# Nanobody variants against a bacterial single-stranded DNA-binding protein

Target, a bacterial single-stranded DNA-binding protein: MNNCINLTGRLVEDPEIKKISERARVCNFTLASQRDRKGEDGKYTADFIECVLLNTFADKFVTYARKGDLIQVIGRLETTISKKSEYSRKYYKVHCDKWYLLNSASGSEPQLTEEEAEK

Starting nanobody, numbered sequentially along its chain: QVQLVESGGGLVQAGGSLRLSCAASGSISRILMFGWYRQAPGKQRDFLAVIYFDDMIAYADSVKGRFTISRDNAKNTAYLQMNSLKVEDTAVYYCAATFFSRDGKDYWGQGTQVTVSS

Modelled complex:
């Protein structure tokens, strides 16, 4: 079944890798994806999108990406359920297959290509 | 490292009020939920209240109408306002948090004692 998410947003904080087992690593991160239009107060709003990268992709991401960087991700939208006692809450994550650094917040021009990110 | 620190416990007379605080620290990105629990001596830990990232709140039946959970995202802090306290509310109160970046792992505070005297 078709399930493809393609979005661009700014990384809200420096990414961190977490070892979840001897071989498995995860990087959970949040992108702030600005909406195309201003609200009635003249200010733009953003959607905060929860994303995850695994293993080698996570390793490469935490090496190159920093807070404020403009990031494009391509992946799948997957449901996650958080349960506490008898109560639960659904939320969604983008399980990323690909990521691209489009623009560095440190003032550098974008230099990271898909080929460089894959190494 | 993530740390949760509870405060605001103490001795109070029945019918009184207390406000507990739980401050989270340690380079935390986004909080999925805060929860409050309590444990009386010789009993199991009981769920009291939860507040989720989207401000959905749930309470245990035993505290509905008397306790109010809230949070301050700017301070990464949760609160538990406890009104109309009863002697049976005497317990060690714990906060817990789950973070989006932690795959549903719970973090716990050390607890704060609440004693309600008649």
């Amino acid at each position: 079944m078709n399930n493809c998410i393609n979005l661009t947003g700014r990384l809200v904080e420096d990414p961190e890798i977490k070892k979840i087992s001897e071989r498995a690593r995860v990087c959970n991160f949040t992108l702030a994806s600005q909406r195309d239009r201003k609200g009635e107060d003249g200010k733009y709003t953003a959607d905060f999108i929860e994303c995850v990268l695994l293993n080698t992709f996570a390793d490469k991401f935490v090496t190159y990406a920093r807070k404020g960087d403009l990031i494009q991700v391509i992946g799948r939208l997957e449901t996650t359920i958080s349960k506490k006692s008898e109560y639960s809450r659904k939320y969604y994550k983008v399980h990323c297959d690909k990521w691209y650094l489009l623009n560095s917040a440190s003032g550098s021009e974008p230099q990271l290509t898909e080929e460089e990110a894959e190494k | 490292q993530v740390q949760l620190v509870e405060s605001g416990g103490g001795l109070v007379q029945a019918g009184g009020s207390l406000r507990l605080s739980c401050a989270a620290s340690g380079s935390i990105s986004r909080i999925l939920m805060f929860g409050w629990y309590r444990q009386a001596p010789g009993k199991q830990r009981d769920f009291l209240a939860v507040i989720y990232f989207d401000d959905m709140i749930a309470y245990a039946d035993s505290v509905k109408g008397r306790f109010t959970i809230s949070r301050d995202n700017a301070k990464n802090t949760a609160y538990l306002q406890m009104n109309s306290l009863k002697v049976e509310d005497t317990a060690v109160y714990y906060c817990a948090a789950t973070f989006f970046s932690r795959d549903g792992k719970d973090y716990w505070g050390q607890g704060t004692q609440v004693t309600v005297s008649s």

All structures, and the effect of each substitution on binding, are inferred from computer predictions rather than measured.

## CDR3 at target Lys93

Asp103Ser, in the nanobody's CDR3 loop, ranks far lower than the starting design, which is the first baseline. Asp103 forms a salt bridge with target Lys93, whereas the serine variant cannot be placed on the target with confidence. Serine is polar but shorter and uncharged, so the loss of the charge pair is a likely cause.

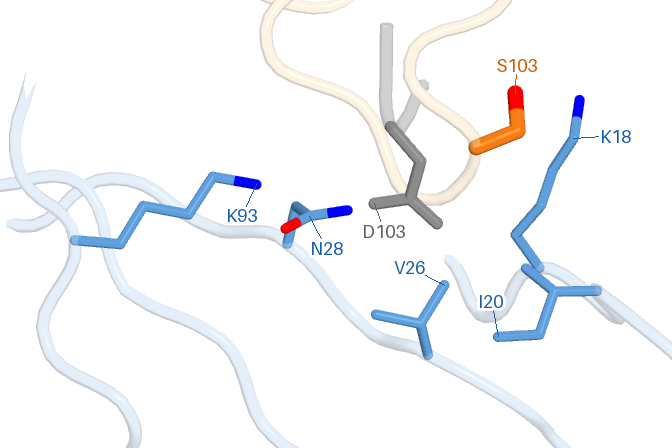
Asp103Ser laid onto the baseline pose near target Lys18, Asn28 and Lys93, with the old side chain in gray, the new one in orange and target residues in blue. These views use one predicted model apiece and draw its polar contacts as dashes; the text goes by what most predictions agree on, which may be fewer bonds.

Asp103Ile also ranks far lower and yields no reliable complex. Isoleucine offers a branched hydrocarbon surface but nothing to balance the charge of target Lys93. With both a polar and a nonpolar replacement faring badly, the carboxylate itself appears to matter, and Asp103 stays.

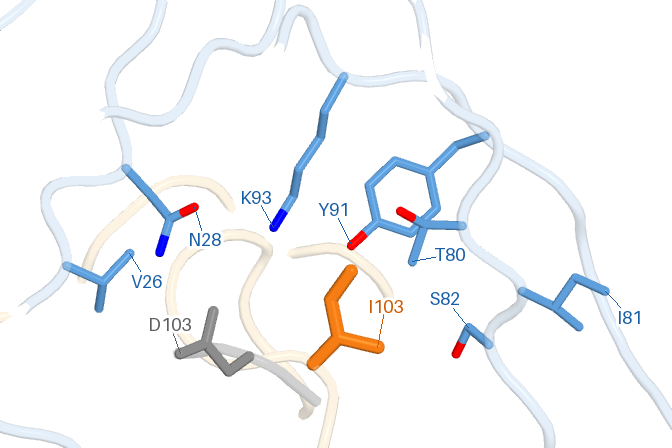
Asp103Ile superimposed on the baseline pose, with target Ser82, Tyr91 and Lys93.

## CDR2 at target Tyr87 and CDR3 at target Glu13

The CDR2 variant Ala58Thr is predicted to bind much worse. The methyl group of Ala58 rests against target Tyr87, and with threonine in its place the binding mode becomes uncertain. Threonine branches right next to the backbone, which may crowd the tyrosine ring or disturb the local shape of CDR2.

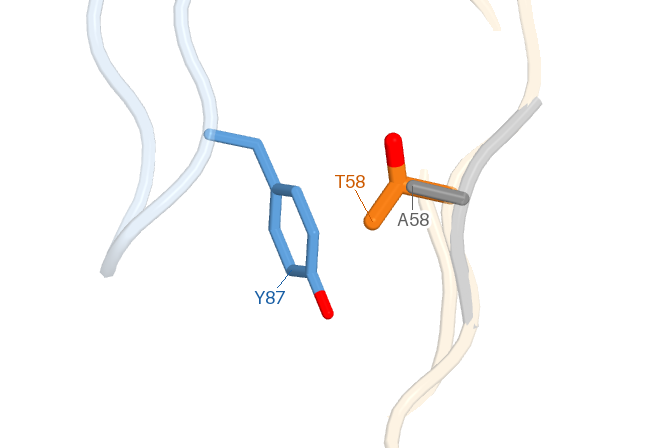
Ala58Thr laid onto the baseline pose beside target Tyr87.

Met56Phe, also in CDR2, ranks higher and becomes the baseline. Met56 lies against target Arg89, while phenylalanine keeps that contact and reaches target Tyr87 as well. A flat aromatic ring suits both an arginine and a tyrosine, which plausibly explains the gain. In CDR1, nanobody Ser29 also acquires a backbone hydrogen bond to target Glu13.

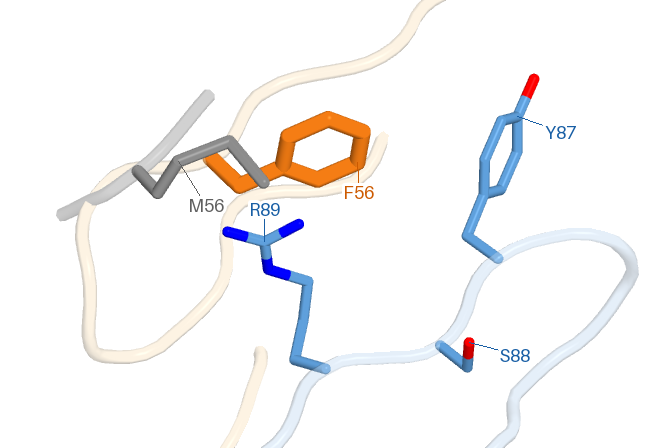
Met56Phe with target Tyr87, Ser88 and Arg89.

With Ser101Val in CDR3, the design ranks far below the new baseline. The hydroxyl of Ser101 hydrogen bonds to target Glu13, and the valine variant has no dependable docked structure. Valine cannot make that side-chain bond and would bring a bulkier, nonpolar group close to a carboxylate. Either effect could be responsible.

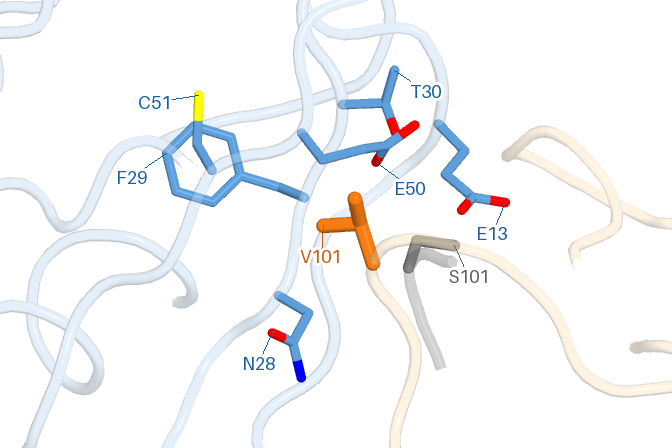
Ser101Val superimposed on the baseline pose, near target Glu13, Asn28 and Glu50.

Ala58Gly is predicted to bind better and is carried forward alongside Phe56. Glycine only grazes target Tyr87, where alanine sat against it, so the benefit probably arises nearby. Nanobody Tyr52 gains a hydrogen bond to the backbone of target Ser82, and the backbone of nanobody Tyr59 regains a bond to target Tyr87 seen in the starting design.

The same variant loses the bond from nanobody Ser29 to target Glu13, along with the contacts of nanobody Phe53 with target Arg89 and nanobody Thr98 with target Lys84. Removing the methyl group may let CDR2 settle into a more favorable position overall.

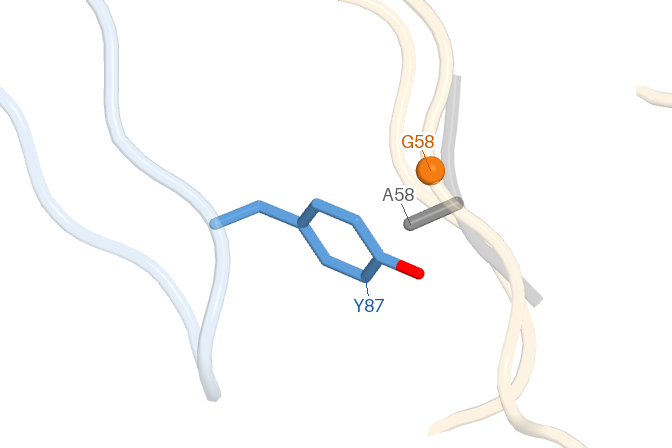
Ala58Gly beside target Tyr87.

## The target segment from Ser82 to Arg89

Met33Asp, in CDR1, ranks far lower. Met33 lies against target Lys84, and although aspartate could in principle pair with that lysine, no convincing complex emerges. The position may need a side chain long enough to cover the lysine's hydrocarbon stem, which a short, charged group cannot do.

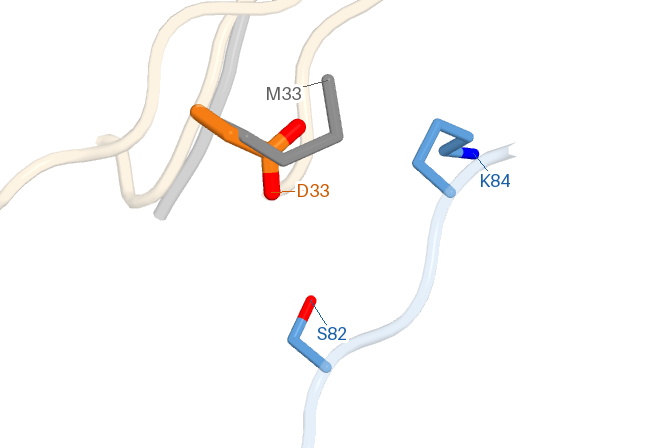
Met33Asp laid onto the baseline pose, with target Ser82 and Lys84.

Predicted binding is also much worse for Phe56Glu. The Phe56 ring contacts target Tyr87 and Arg89, while the glutamate variant has no well-defined placement. A possible salt bridge to the arginine does not appear to compensate. Taken with the methionine result, this suggests that position 56 contributes mainly through nonpolar surface, best supplied so far by a ring.

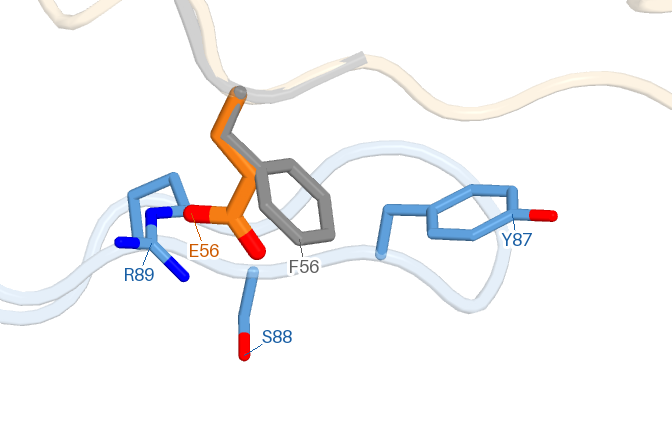
Phe56Glu superimposed on the baseline pose, with target Tyr87, Ser88 and Arg89.

Tyr52Ile, in CDR2, ranks far lower as well. Tyr52 hydrogen bonds to the backbone of target Ser82 and Lys84 and lies against target Ser88 and Arg89, so it touches both ends of this segment. Isoleucine has neither the reach nor the hydroxyl to do the same, which probably explains why the variant cannot be docked reliably.

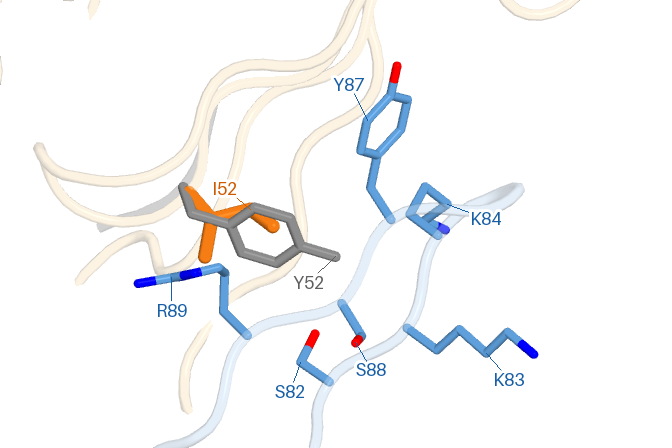
Tyr52Ile laid onto the baseline pose beside target residues Ser82 to Lys84 and Tyr87 to Arg89.

The Gly58Gln variant is predicted to bind much worse than the baseline. Glycine makes only marginal contact with target Tyr87, and glutamine leaves the arrangement of the complex unresolved. As with threonine, the added side chain may obstruct the close approach of CDR2 to the target.

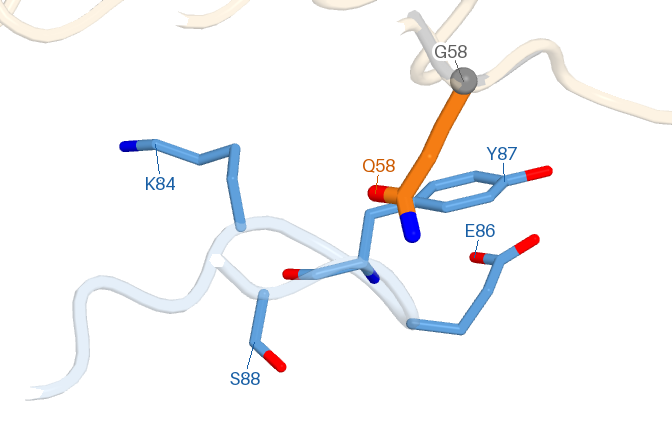
Gly58Gln superimposed on the baseline pose, near target Lys84, Glu86 and Tyr87.

Asp106Trp, in CDR3, ranks far lower. Asp106 forms a salt bridge with target Lys84, and the tryptophan variant produces no trustworthy model of the complex. The substitution removes a complementary charge and adds a large ring at once, so the two effects cannot be separated.

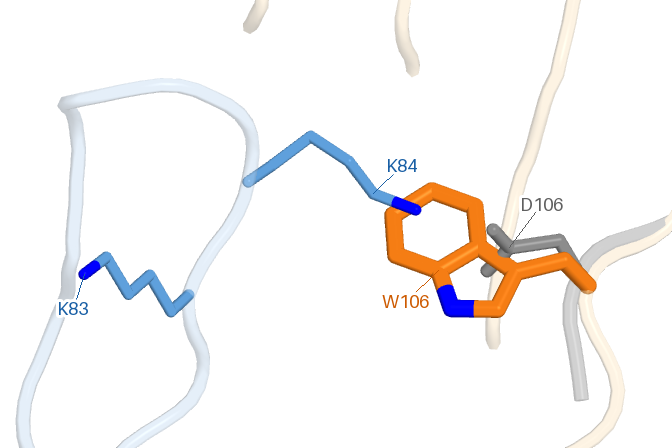
Asp106Trp laid onto the baseline pose, with target Lys83 and Lys84.

Tyr59Phe, in CDR2, ranks about level with the baseline and is not kept. Both residues hydrogen bond to target Tyr87 through their own backbone. That bond does not involve the tyrosine hydroxyl, which is consistent with its removal making little difference.

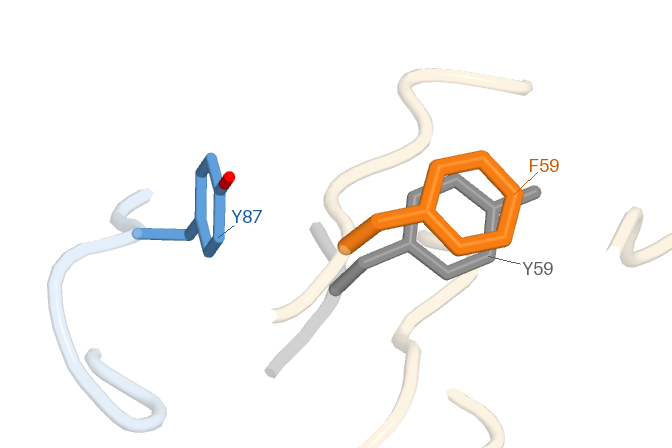
Tyr59Phe beside target Tyr87.

For Tyr52Lys, predicted binding is far worse. The tyrosine's bonds to the backbone of target Ser82 and Lys84, and its contacts with target Ser88 and Arg89, give way to an uncertain binding mode. Lysine can donate hydrogen bonds, but it is flexible and would bring positive charge near target Lys84 and Arg89. Together with the isoleucine result, this points to a need for the rigid ring, its hydroxyl, or both.

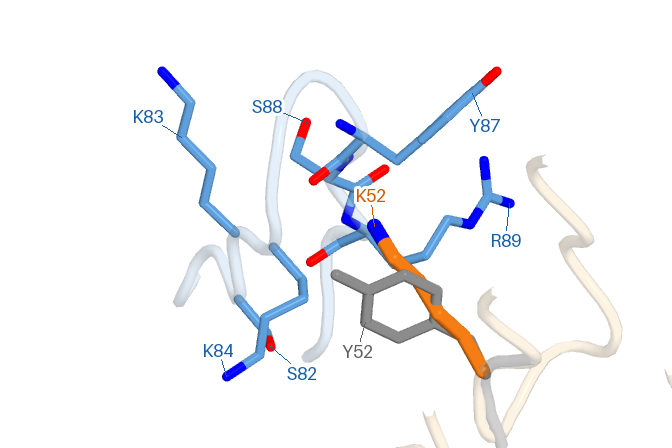
Tyr52Lys superimposed on the baseline pose, with target Ser82, Lys84, Ser88 and Arg89.

Met33Arg leaves the ranking essentially unchanged, so methionine remains in the baseline. Arginine preserves the contact with target Lys84, in keeping with a preference for a long side chain, and adds a salt bridge to target Glu86 and a hydrogen bond to that residue's backbone.

The surrounding contacts shift as well. Nanobody Thr98 gains a hydrogen bond to target Lys84, nanobody Tyr52 touches target Tyr87, and framework residue Phe47 exchanges target Ser85 for Glu86. However, nanobody Leu32 loses its contact with target Ser82, and Tyr52 loses its bond to that serine's backbone. The gains and losses may roughly cancel.

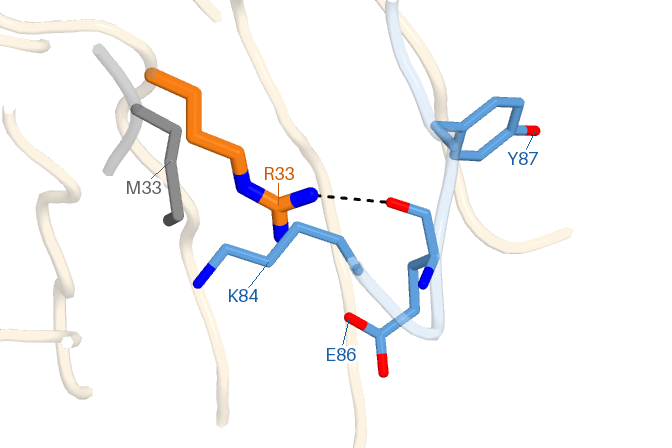
Met33Arg with target Lys84, Glu86 and Tyr87.

## CDR1 and CDR2 at target Glu50, Tyr87 and Lys84

Arg30Ser, in CDR1, ranks far lower. Arg30 lies against target Phe48 and forms a salt bridge with target Glu50, making use of both its length and its charge. Serine supplies neither, and the variant is not placed with any confidence. The arginine probably anchors CDR1 to this part of the target's strands.

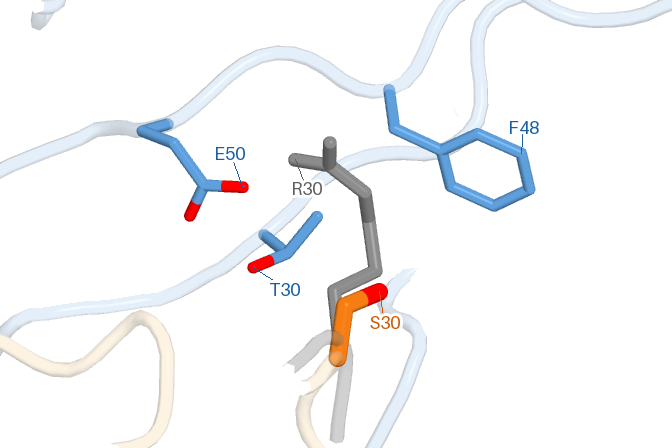
Arg30Ser laid onto the baseline pose, with target Thr30, Phe48 and Glu50.

Gly58Tyr is predicted to bind worse, although the drop is smaller than for glutamine. The new ring makes real contact with target Tyr87, which glycine only skims. In exchange, nanobody Val50 loses its contact with that tyrosine, and nanobody Tyr52 loses its bonds to the backbone of target Ser82 and Lys84. A side chain at position 58 thus seems to disturb its neighbors, with aromatic contact perhaps recovering part of the cost.

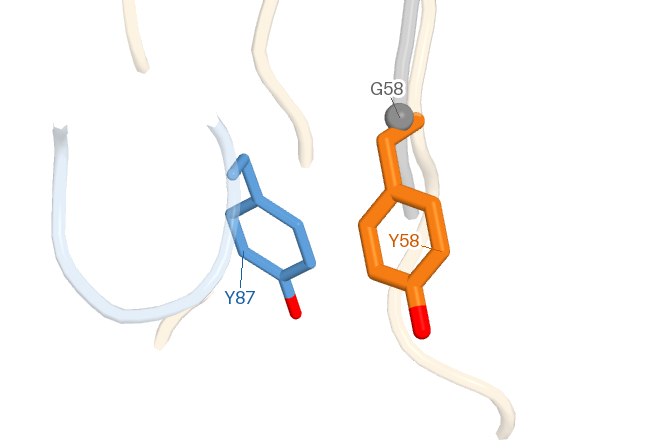
Gly58Tyr beside target Tyr87.

Met33Trp ranks higher and joins Phe56 and Gly58 in the baseline. Like methionine, tryptophan rests against target Lys84, but its indole offers the lysine a broader, electron-rich face. Nanobody Val50 now also contacts target Lys84, and nanobody Tyr52 gains a further hydrogen bond and close contact with target Ser82. The improvement may come from a snugger fit across this whole patch.

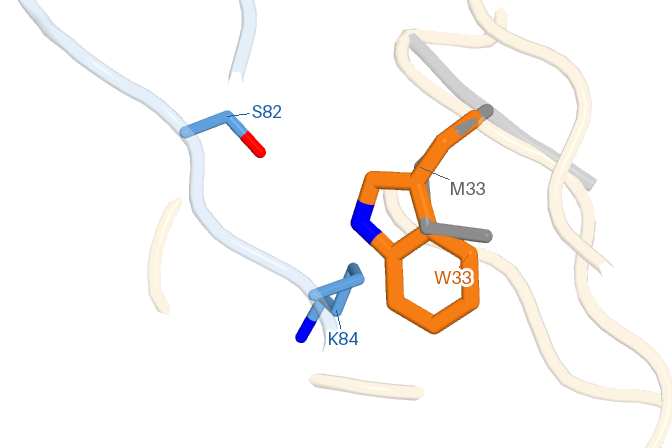
Met33Trp with target Ser82 and Lys84.

## CDR3 at target Lys18 and CDR2 at target Tyr91

The charge reversal Arg102Asp, in CDR3, is predicted to bind better and becomes the baseline. Arg102 forms salt bridges with target Glu13 and Glu16, lies against the latter, and hydrogen bonds to the backbone of target Asp14. Aspartate gives up all of these and simply rests against target Lys18. The hydrogen bonds from nanobody Ser101 to target Glu13 and from the backbone of nanobody Gly104 to target Lys18 disappear too.

These contacts do not explain the gain. A negative charge may be better suited to the neighborhood of target Lys18, which lies close to the like-charged Arg102 in the starting design, but Asp102 forms no salt bridge with it.

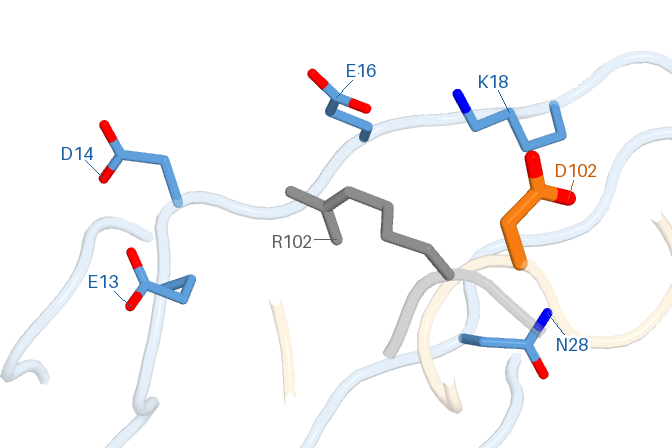
Arg102Asp with target Glu13, Asp14, Glu16 and Lys18.

Phe53Tyr, in CDR2, is predicted to bind about as well as the baseline and is not adopted. Either ring lies against target Tyr91, and the added hydroxyl forms a hydrogen bond to the backbone of target Lys90. That bond may do little more than replace bonds to water, leaving the shared aromatic contact as the main contribution.

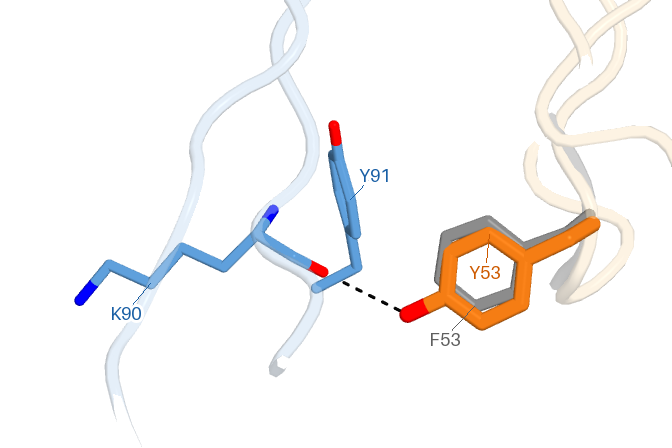
Phe53Tyr with target Lys90 and Tyr91.

## The final design

The highest-ranked design combines Met33Trp, Met56Phe, Ala58Gly and Arg102Asp. It is predicted to bind far better than the starting nanobody, although its modelled interface is only moderately confident.

Final sequence: QVQLVESGGGLVQAGGSLRLSCAASGSISRILWFGWYRQAPGKQRDFLAVIYFDDFIGYADSVKGRFTISRDNAKNTAYLQMNSLKVEDTAVYYCAATFFSDDGKDYWGQGTQVTVSS

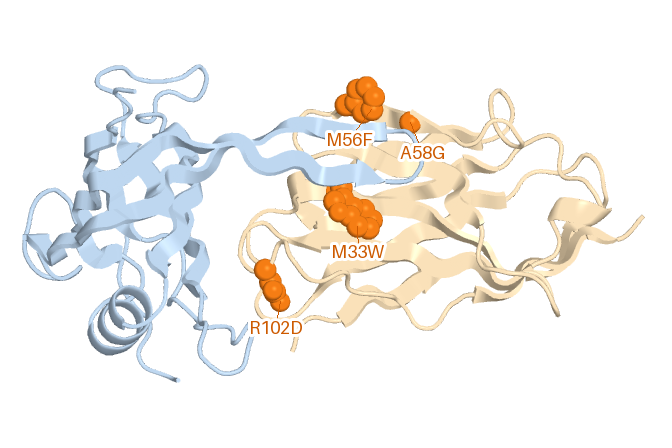
The whole final complex, with the target in pale blue, the nanobody in pale orange and the side chains that differ from the start as orange spheres.

## What the target wants from a binder

The predictions favor aromatic side chains around the target segment from Ser82 to Tyr91. Nanobody Trp33 covers target Lys84, Phe56 spans target Tyr87 and Arg89, and Tyr52 combines contact with target Arg89 and hydrogen bonds to target Ser82. Position 53 accepts phenylalanine or tyrosine against target Tyr91, as does position 59, whose backbone bonds to target Tyr87. At position 58, glycine ranks above every side chain tried.

They also favor keeping three charge pairs: nanobody Arg30 with target Glu50, Asp103 with target Lys93, and Asp106 with target Lys84. Serine is preferred to valine at position 101, although its bond to target Glu13 is absent from the final model. Aspartate is preferred to arginine at position 102, for reasons that remain unclear. Nanobody Leu32, Phe47, Val50, Asp54 and Phe100 also contact the target, but their preferences are untested.

The changes to avoid, according to these predictions, are neutralizing the three charge pairs, replacing Tyr52 with a nonaromatic residue, adding bulk at position 58, and putting an acid at position 33 or 56 merely because a basic target residue is near. An extra salt bridge or hydrogen bond does not by itself raise a design's rank, and its value appears to depend on how the neighboring contacts respond.